# Shaping a nanobody against an Arthrobacter DUF1918 protein

A leucine on a short loop is the landmark of this site on the DUF1918 domain-containing protein from Arthrobacter. Beside it run strands bearing isoleucines and a tryptophan, with charged residues around the edges. Every structure and outcome described here is a prediction, and none rests on a binding measurement.

The target sequence is: MSLLTATAITRIHDLGMLRRGDEIEAHRNREVHYSGYVEDTAPGLGIVWIRDVSDGRRAILHADEYAIWQISAD

The starting binder, a nanobody (VHH), is: EVQLVESGGGLVQAGGSLRLSCAASGFTVSSNLMGWYRQAPGKQRVVVASIDSDGYTYYPDSVKGRFTISRDNAKNTVYLQMNSLKPEDTAVYYCAKGDDADKNKSHWGQGTQVTVSS

Co-folded model of the target and the binder:
């Protein structure tokens, strides 16, 4: 564990590695645009569904548009 | 067994409209994740619209407000209504379906060419 980070984050290129309940961030232009918990995935189409923590709404995210990072808690 | 056949592409002037159709067989479009993707020459294929089985839709910012995905369940067909077309929208447009058994797989049509002239 790095002393420079309190939470580990992992770049996800294969959405098939995500499971329901995983916490993710969606980044674009080096900014966090979405943060939430995975509800489902369709990796063959580049899709992940999340429950957005900011407003509690379901969102469809495409890996074409966002860099998907998984947030690990110790 | 799964087949997707796109139609409705063509040449259109900037500012014009087109409606693409994706006739599906071997499954029911309303029960499935469906999407429209496009590929311009020399570029990667990217999403322009998707609709899931619950009816939630997604559009990238580049087409939001101009493109609309919809379904006609009686015809088992997915549509892409494209308005206010720009030369940047020139591409081959593909209809796609997620796989029922393996989420890592997908099904694609042959594509239909859309060319937007200035």
């Amino acid at each position: 564990m790095s002393l420079l980070t309190a939470t580990a984050i992992t770049r996800i290129h294969d959405l098939g590695m995500l499971r329901r309940g995983d916490e993710i961030e969606a980044h674009r232009n080096r900014e966090v645009h979405y943060s939430g918990y995975v509800e489902d995935t369709a990796p063959g189409l580049g899709i992940v569904w999340i429950r957005d923590v900011s407003d509690g709404r379901r969102a469809i995210l495409h890996a074409d548009e966002y860099a998907i990072w998984q947030i690990s808690a110790d | 067994e799964v087949q997707l056949v796109e139609s409705g592409g063509g040449l259109v002037q900037a500012g014009g409209s087109l409606r693409l159709s994706c006739a599906a067989s071997g499954f029911t479009v309303s029960s499935n994740l469906m999407g429209w993707y496009r590929q311009a020459p020399g570029k990667q294929r990217v999403v322009v619209a998707s609709i899931d089985s619950d009816g939630y839709t997604y559009y990238p910012d580049s087409v939001k407000g101009r493109f609309t995905i919809s379904r006609d369940n009686a015809k088992n067909t997915v549509y892409l209504q494209m308005n206010s077309l720009k030369p940047e929208d020139t591409a081959v447009y593909y209809c796609a379906k997620g796989d029922d058994a393996d989420k890592n797989k997908s099904h694609w049509g042959q594509g239909t060419q859309v060319t937007v002239s200035s």

Numbering is sequential along each chain and follows no antibody scheme. At the start, binder Leu33, Tyr37, Ser106 and Trp108 surround the landmark, target Leu45. The binder's CDR2 lies across the target's strands, while CDR3 meets target Asp40, Pro43 and Gly44. Each mutant is made from, and compared with, the current lead, meaning the best design so far.

## The leucine loop and neighboring strands

What does p.Ser106His do in CDR3? The mutant scores far below the starting design. Binder Ser106 rests against target Gly44 and Leu45 and hydrogen-bonds to the Gly44 backbone. With histidine, no reliable binding arrangement emerges, perhaps because a ring cannot fit so close to the loop.

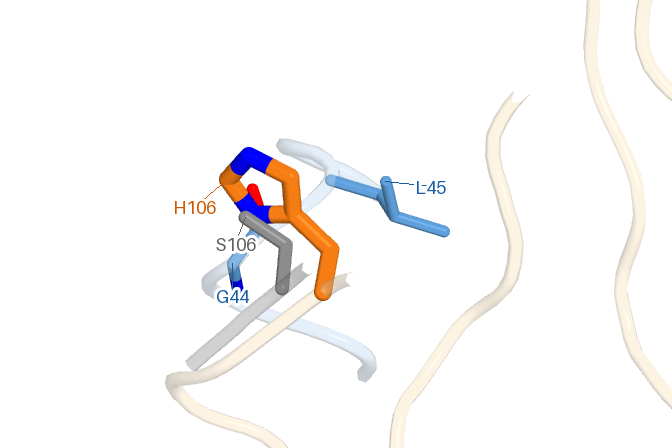
The p.Ser106His replacement beside target Gly44 and Leu45, with the old side chain gray, the new one orange and target residues blue. The close-ups each come from a single predicted structure, whose polar contacts are dashed; the text follows the consensus of the predictions, so the two can differ.

How does p.Tyr56Val fare in CDR2? It scores about level with the current lead and is not kept. The tyrosine leans on target Arg58, whereas valine meets target Ile60, as binder Asp52 now does too. The exchange appears roughly even.

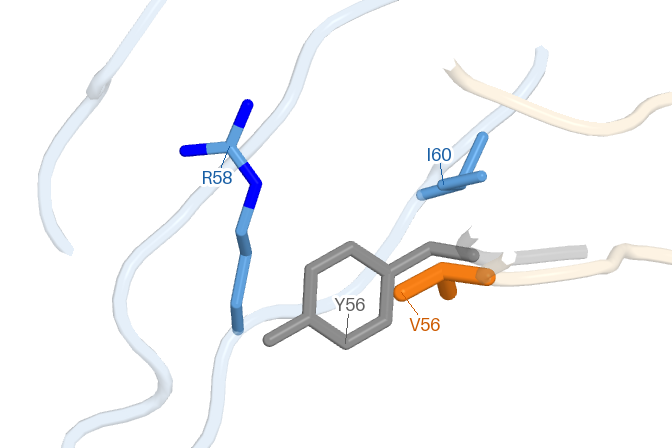
Binder p.Tyr56Val with target Arg58 and Ile60.

What follows from p.Gly98Trp in CDR3? It is strongly disfavored by the calculation. Binder Gly98 only grazes target Leu45, and the tryptophan mutant cannot be placed on the target with confidence. A lightly contacting glycine need not mark a vacancy: space may be tight, or CDR3 may need its backbone flexibility.

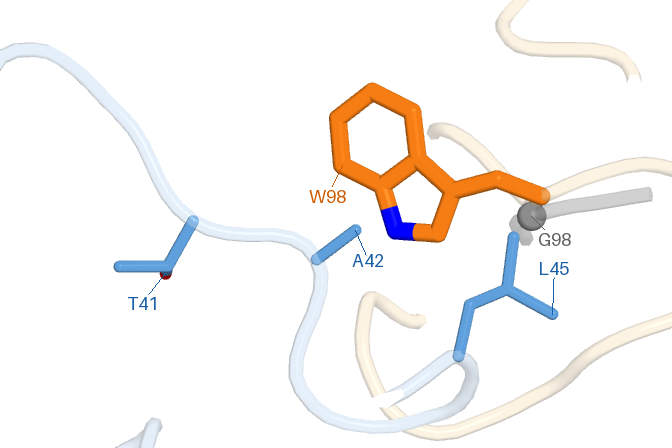
Binder p.Gly98Trp near target Thr41, Ala42 and Leu45.

## The rim around target Asp14

What is the effect of p.Thr57Val/p.Asn104Arg, in CDR2 and CDR3? The pair is computed to be about neutral and is set aside. Binder residue 57 merely brushes target Ile60 in either form. At 104, asparagine's contact with target Pro43 gives way to an arginine that touches Gly16 and forms a salt bridge with Asp14. A new salt bridge does not guarantee a net gain.

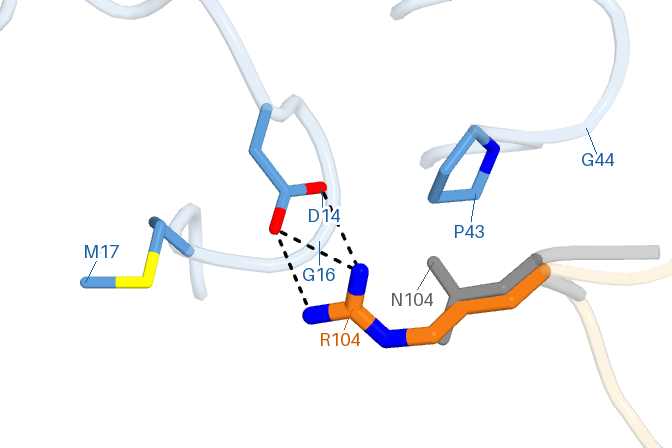
Binder p.Asn104Arg among target Asp14, Gly16 and Pro43.

And what of p.Asn104Tyr alone? This mutant is superior by the score and becomes the current lead. Tyrosine keeps the contact with target Pro43, extends over Gly16 and Asp14, and hydrogen-bonds to Asp14. Elsewhere, binder Asp52 gains contact with target Ile60. A broad ring with a polar tip plausibly suits this rim by covering its surface while satisfying its carboxylate.

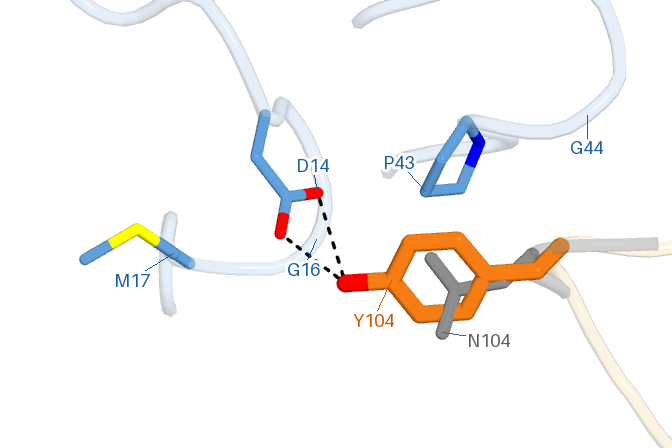
Binder p.Asn104Tyr with target Asp14, Gly16 and Pro43.

How does the same position take p.Tyr104Asp? The replacement is expected to reduce affinity sharply. The ring's packing and hydrogen bond disappear, and a negative charge now sits near target Asp14, probably adding repulsion to the loss.

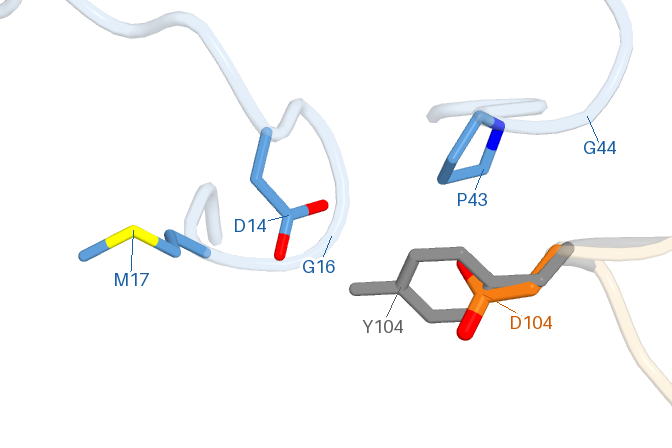
Binder p.Tyr104Asp beside target Asp14, Gly16 and Pro43.

## The strand surface around target Ile60

What happens with p.Asp52Met/p.Tyr58Lys in CDR2? The mutant is far inferior by the score. In the current lead, binder Asp52 hydrogen-bonds to target Trp49 and touches Ile60, while binder Tyr58 covers target Ile60, His62, Glu65 and Tyr66. The mutant yields no trustworthy complex, so its contacts cannot be read, and neither replacement can be blamed alone.

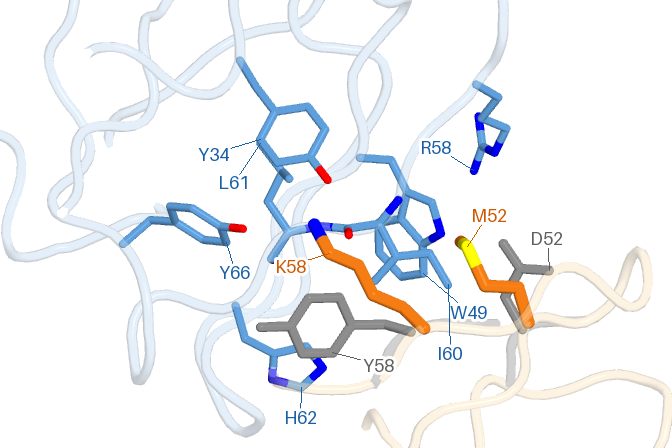
The p.Asp52Met/p.Tyr58Lys mutant laid onto the earlier design's pose, with target Trp49, Ile60, His62 and Tyr66.

Does removing a hydroxyl through p.Tyr58Phe matter? The change is favored by the calculation and is carried forward with Tyr104. Phenylalanine retains the tyrosine's partners and adds target Leu61. Binder Val46 also gains contact with target Asp64, while binder Asp61 settles against target Arg28 and hydrogen-bonds through its backbone to target Glu65. The plain ring may seat more snugly, drawing the framework closer.

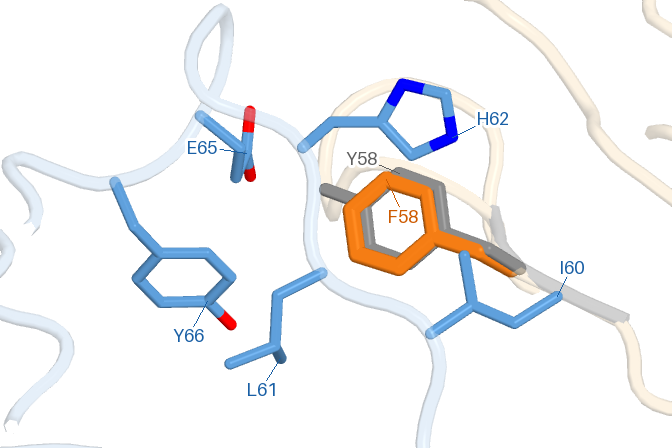
Binder p.Tyr58Phe against target Ile60, Leu61, His62, Glu65 and Tyr66.

Where does p.Phe58Val land? It scores below the current lead. Of the ring's partners, valine reaches only target Ile60, and binder Asp61 loses its packing against target Arg28. Hydrophobicity without reach seems insufficient here.

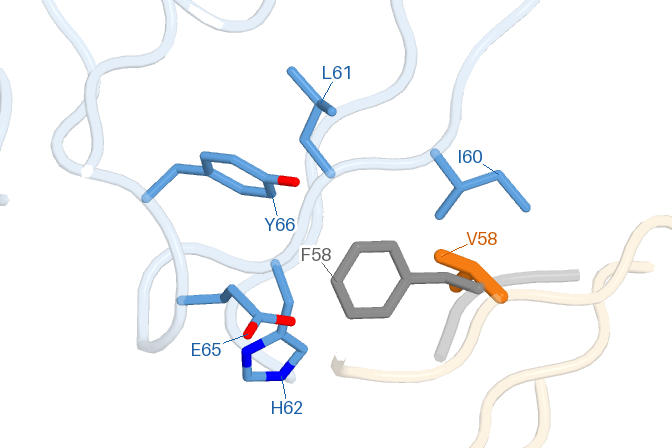
Binder p.Phe58Val with target Ile60, His62 and Tyr66.

How does a larger ring, p.Phe58Trp, compare? It is computed to be highly unfavorable. Tryptophan hydrogen-bonds to the target Ile60 backbone but lets go of Leu61 and Tyr66. Binder Val46 parts from target Asp64, and binder Asp61 loses its backbone bond to target Glu65, although those two negative charges also separate. The extra bulk may push the neighboring framework away.

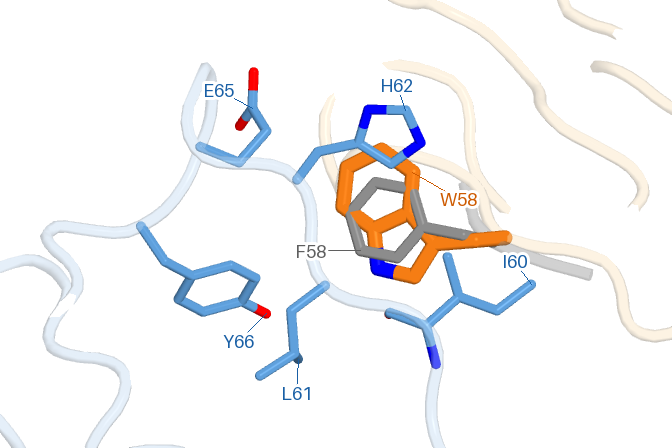
Binder p.Phe58Trp beside target Ile60, Leu61, Glu65 and Tyr66.

What comes of p.Leu33Ile/p.Tyr56Val, in CDR1 and CDR2? The pair is expected to enhance affinity, and both replacements join the current lead. Like leucine, binder Ile33 sits against target Leu45, Ile47 and Trp49. Val56 keeps the tyrosine's present contacts with target Arg58 and Ile60 and adds Ala59. Binder Tyr37 gains contact with target His62, and binder Pro60 with target Glu65.

Compact, beta-branched side chains may let the surfaces settle together. However, Val56 alone is neutral in the starting design and Ile33 is never tested alone, so the credit belongs to the pair.

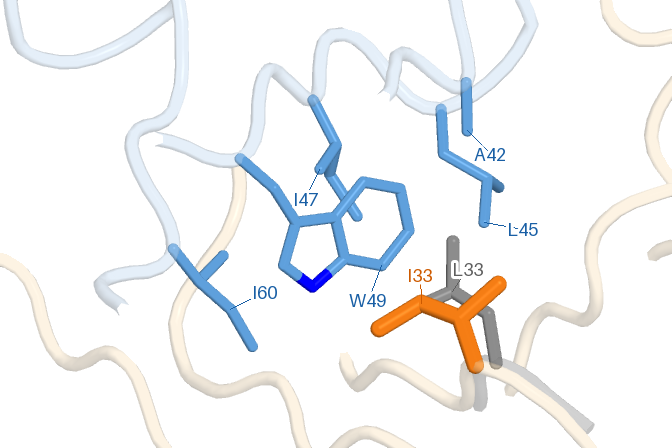
Binder p.Leu33Ile with target Leu45, Ile47 and Trp49.

How is p.Asp52His received in CDR2? The mutant scores far below the current lead. Histidine preserves the hydrogen bond to target Trp49 and the packing against Trp49 and Ile60, but lacks the salt bridge that Asp52 now makes with target Arg58. Binder Tyr37 and Val46 also lose touch with target His62 and Asp64, respectively. The negative charge probably matters beyond the hydrogen bond.

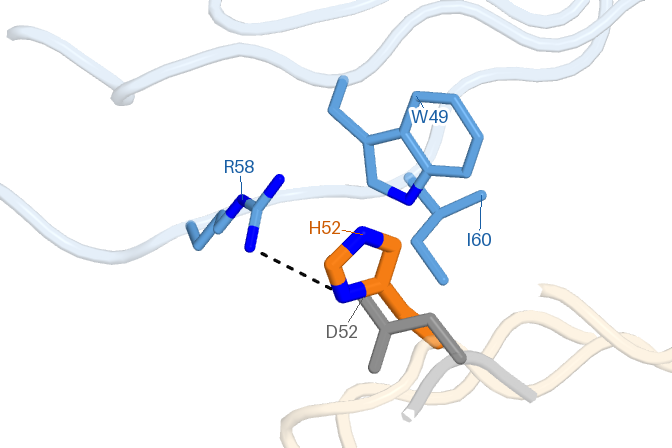
Binder p.Asp52His among target Trp49, Arg58 and Ile60.

What does a polar ring, p.Phe58His, bring to CDR2? It is disfavored by the calculation. Histidine hydrogen-bonds to target Glu65 and the Ile60 backbone, but its packing shrinks to Ile60 and His62. Binder Tyr37 also leaves target His62, and binder Trp108 leaves target Leu45. The polar bonds apparently fail to repay the lost coverage.

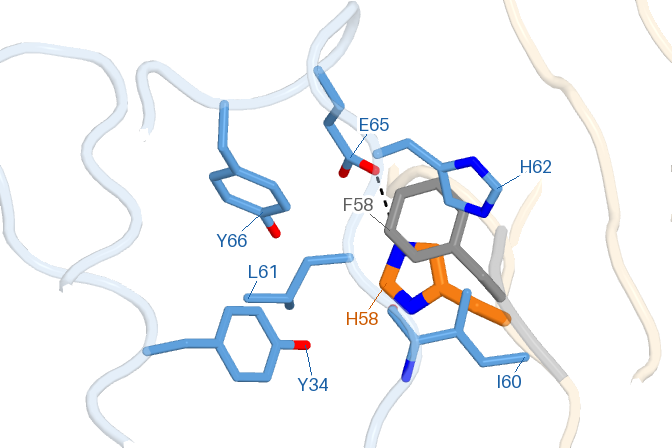
Binder p.Phe58His near target Ile60, His62 and Glu65.

## The target's loops and charged edges

How does CDR3 respond to p.Gly98Tyr/p.Lys103Trp? The combination is computed to be very unfavorable. In the current lead, binder Gly98 skims target Leu45, while binder Lys103 forms a salt bridge with target Asp40, touches Pro43 and shares a backbone hydrogen bond with Gly44. The mutant's placement is too uncertain to interpret. Crowding, loss of charge or both could be responsible.

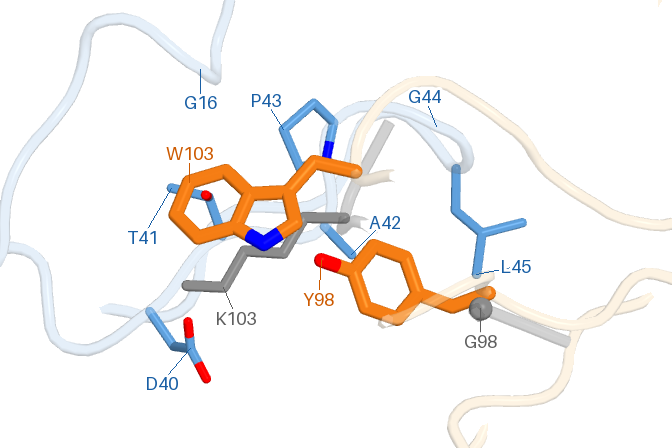
Binder p.Gly98Tyr/p.Lys103Trp along target Asp40, Pro43, Gly44 and Leu45.

What about p.Tyr104Arg/p.Ser106Asp, also in CDR3? This mutant is greatly inferior by the score. Arginine forms a salt bridge with target Asp14 and a hydrogen bond to the Gly16 backbone, but gives up Pro43. Aspartate stays against target Gly44 and Leu45 without serine's hydrogen bond, presumably because it has no hydroxyl to donate one. The contact of binder Tyr37 with target His62 and the salt bridge from binder Asp52 to target Arg58 also vanish. Either replacement may contribute.

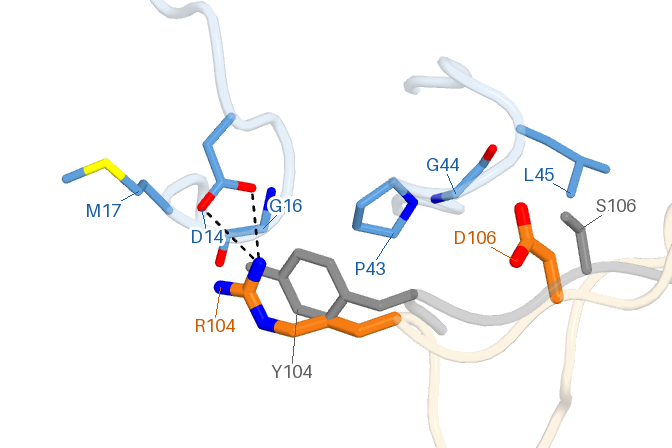
Binder p.Tyr104Arg/p.Ser106Asp with target Asp14, Gly16, Pro43, Gly44 and Leu45.

Does p.Asp54Pro in CDR2 shift the balance? It leaves the score essentially unchanged and is not adopted. Binder Asp54 hardly reaches target Arg58, and proline makes no lasting target contact, which suggests that little is at stake here.

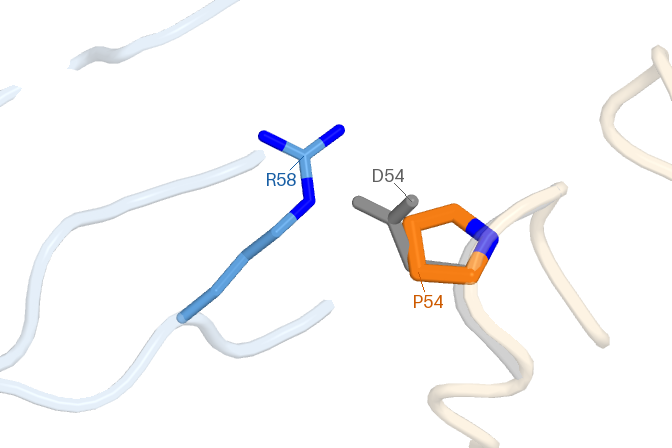
Binder p.Asp54Pro near target Arg58.

How does p.Ile33Glu/p.Tyr104Arg, in CDR1 and CDR3, turn out? It is expected to reduce affinity greatly. Glutamate loses target Ile47 and puts a charge against Leu45 and Trp49. Arginine again trades target Pro43 for polar bonds to Asp14 and Gly16, and binder Ser106 and Trp108 both slip off target Leu45. Burying a carboxylate in a hydrophobic patch is a likely cost, though the pairing leaves its share unknown.

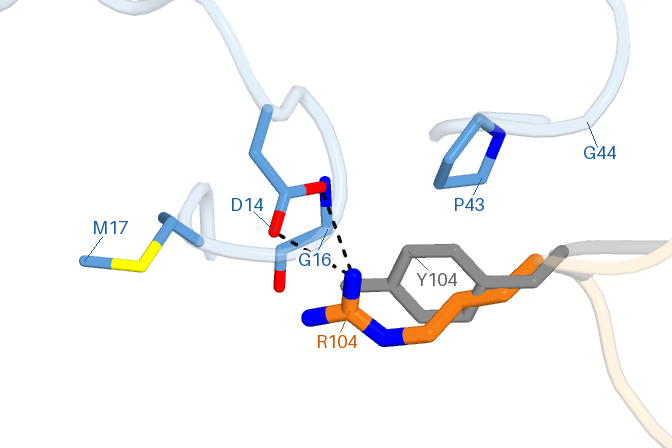
Binder p.Tyr104Arg beside target Asp14, Gly16 and Pro43.

## The whole interface

The best design overall carries p.Leu33Ile/p.Tyr56Val/p.Tyr58Phe/p.Asn104Tyr. It scores far above the starting design, and its interface is predicted with confidence.

Its sequence is: EVQLVESGGGLVQAGGSLRLSCAASGFTVSSNIMGWYRQAPGKQRVVVASIDSDGVTFYPDSVKGRFTISRDNAKNTVYLQMNSLKPEDTAVYYCAKGDDADKYKSHWGQGTQVTVSS

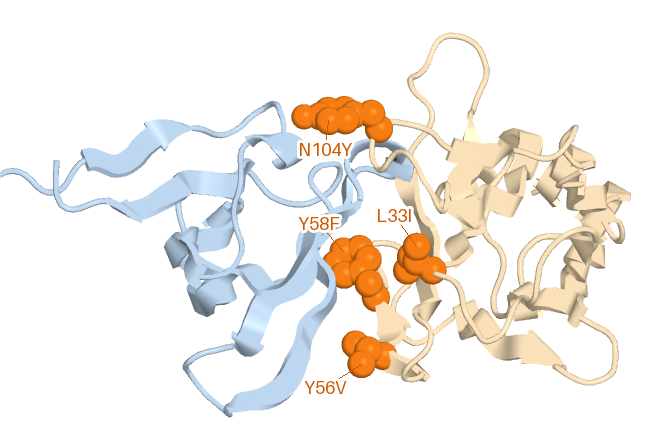
The final complex, with the target pale blue, the binder pale orange and side chains that differ from the start shown as orange spheres.

The predictions favor a binder that surrounds target Leu45 with hydrophobic side chains, here Ile33, Tyr37 and Trp108, while keeping the small Gly98 and the hydrogen-bonding Ser106 nearby. Over the strands, they favor phenylalanine at binder position 58, aspartate at 52 facing target Trp49 and Arg58, and Val56 in combination with Ile33. At the rim, they favor a tyrosine at 104 spanning target Asp14 and Pro43. Binder Lys103 and Asp61 supply salt bridges to target Asp40 and Arg28, respectively, though neither is tested alone.

The calculations argue against bulky rings at binder positions 98 and 106, a negative charge at 104 and possibly at 33 or 106, and a shorter, larger or more polar substitute for Phe58. On this target, they tend to reward close, well-sized packing over extra polar bonds gained at its expense.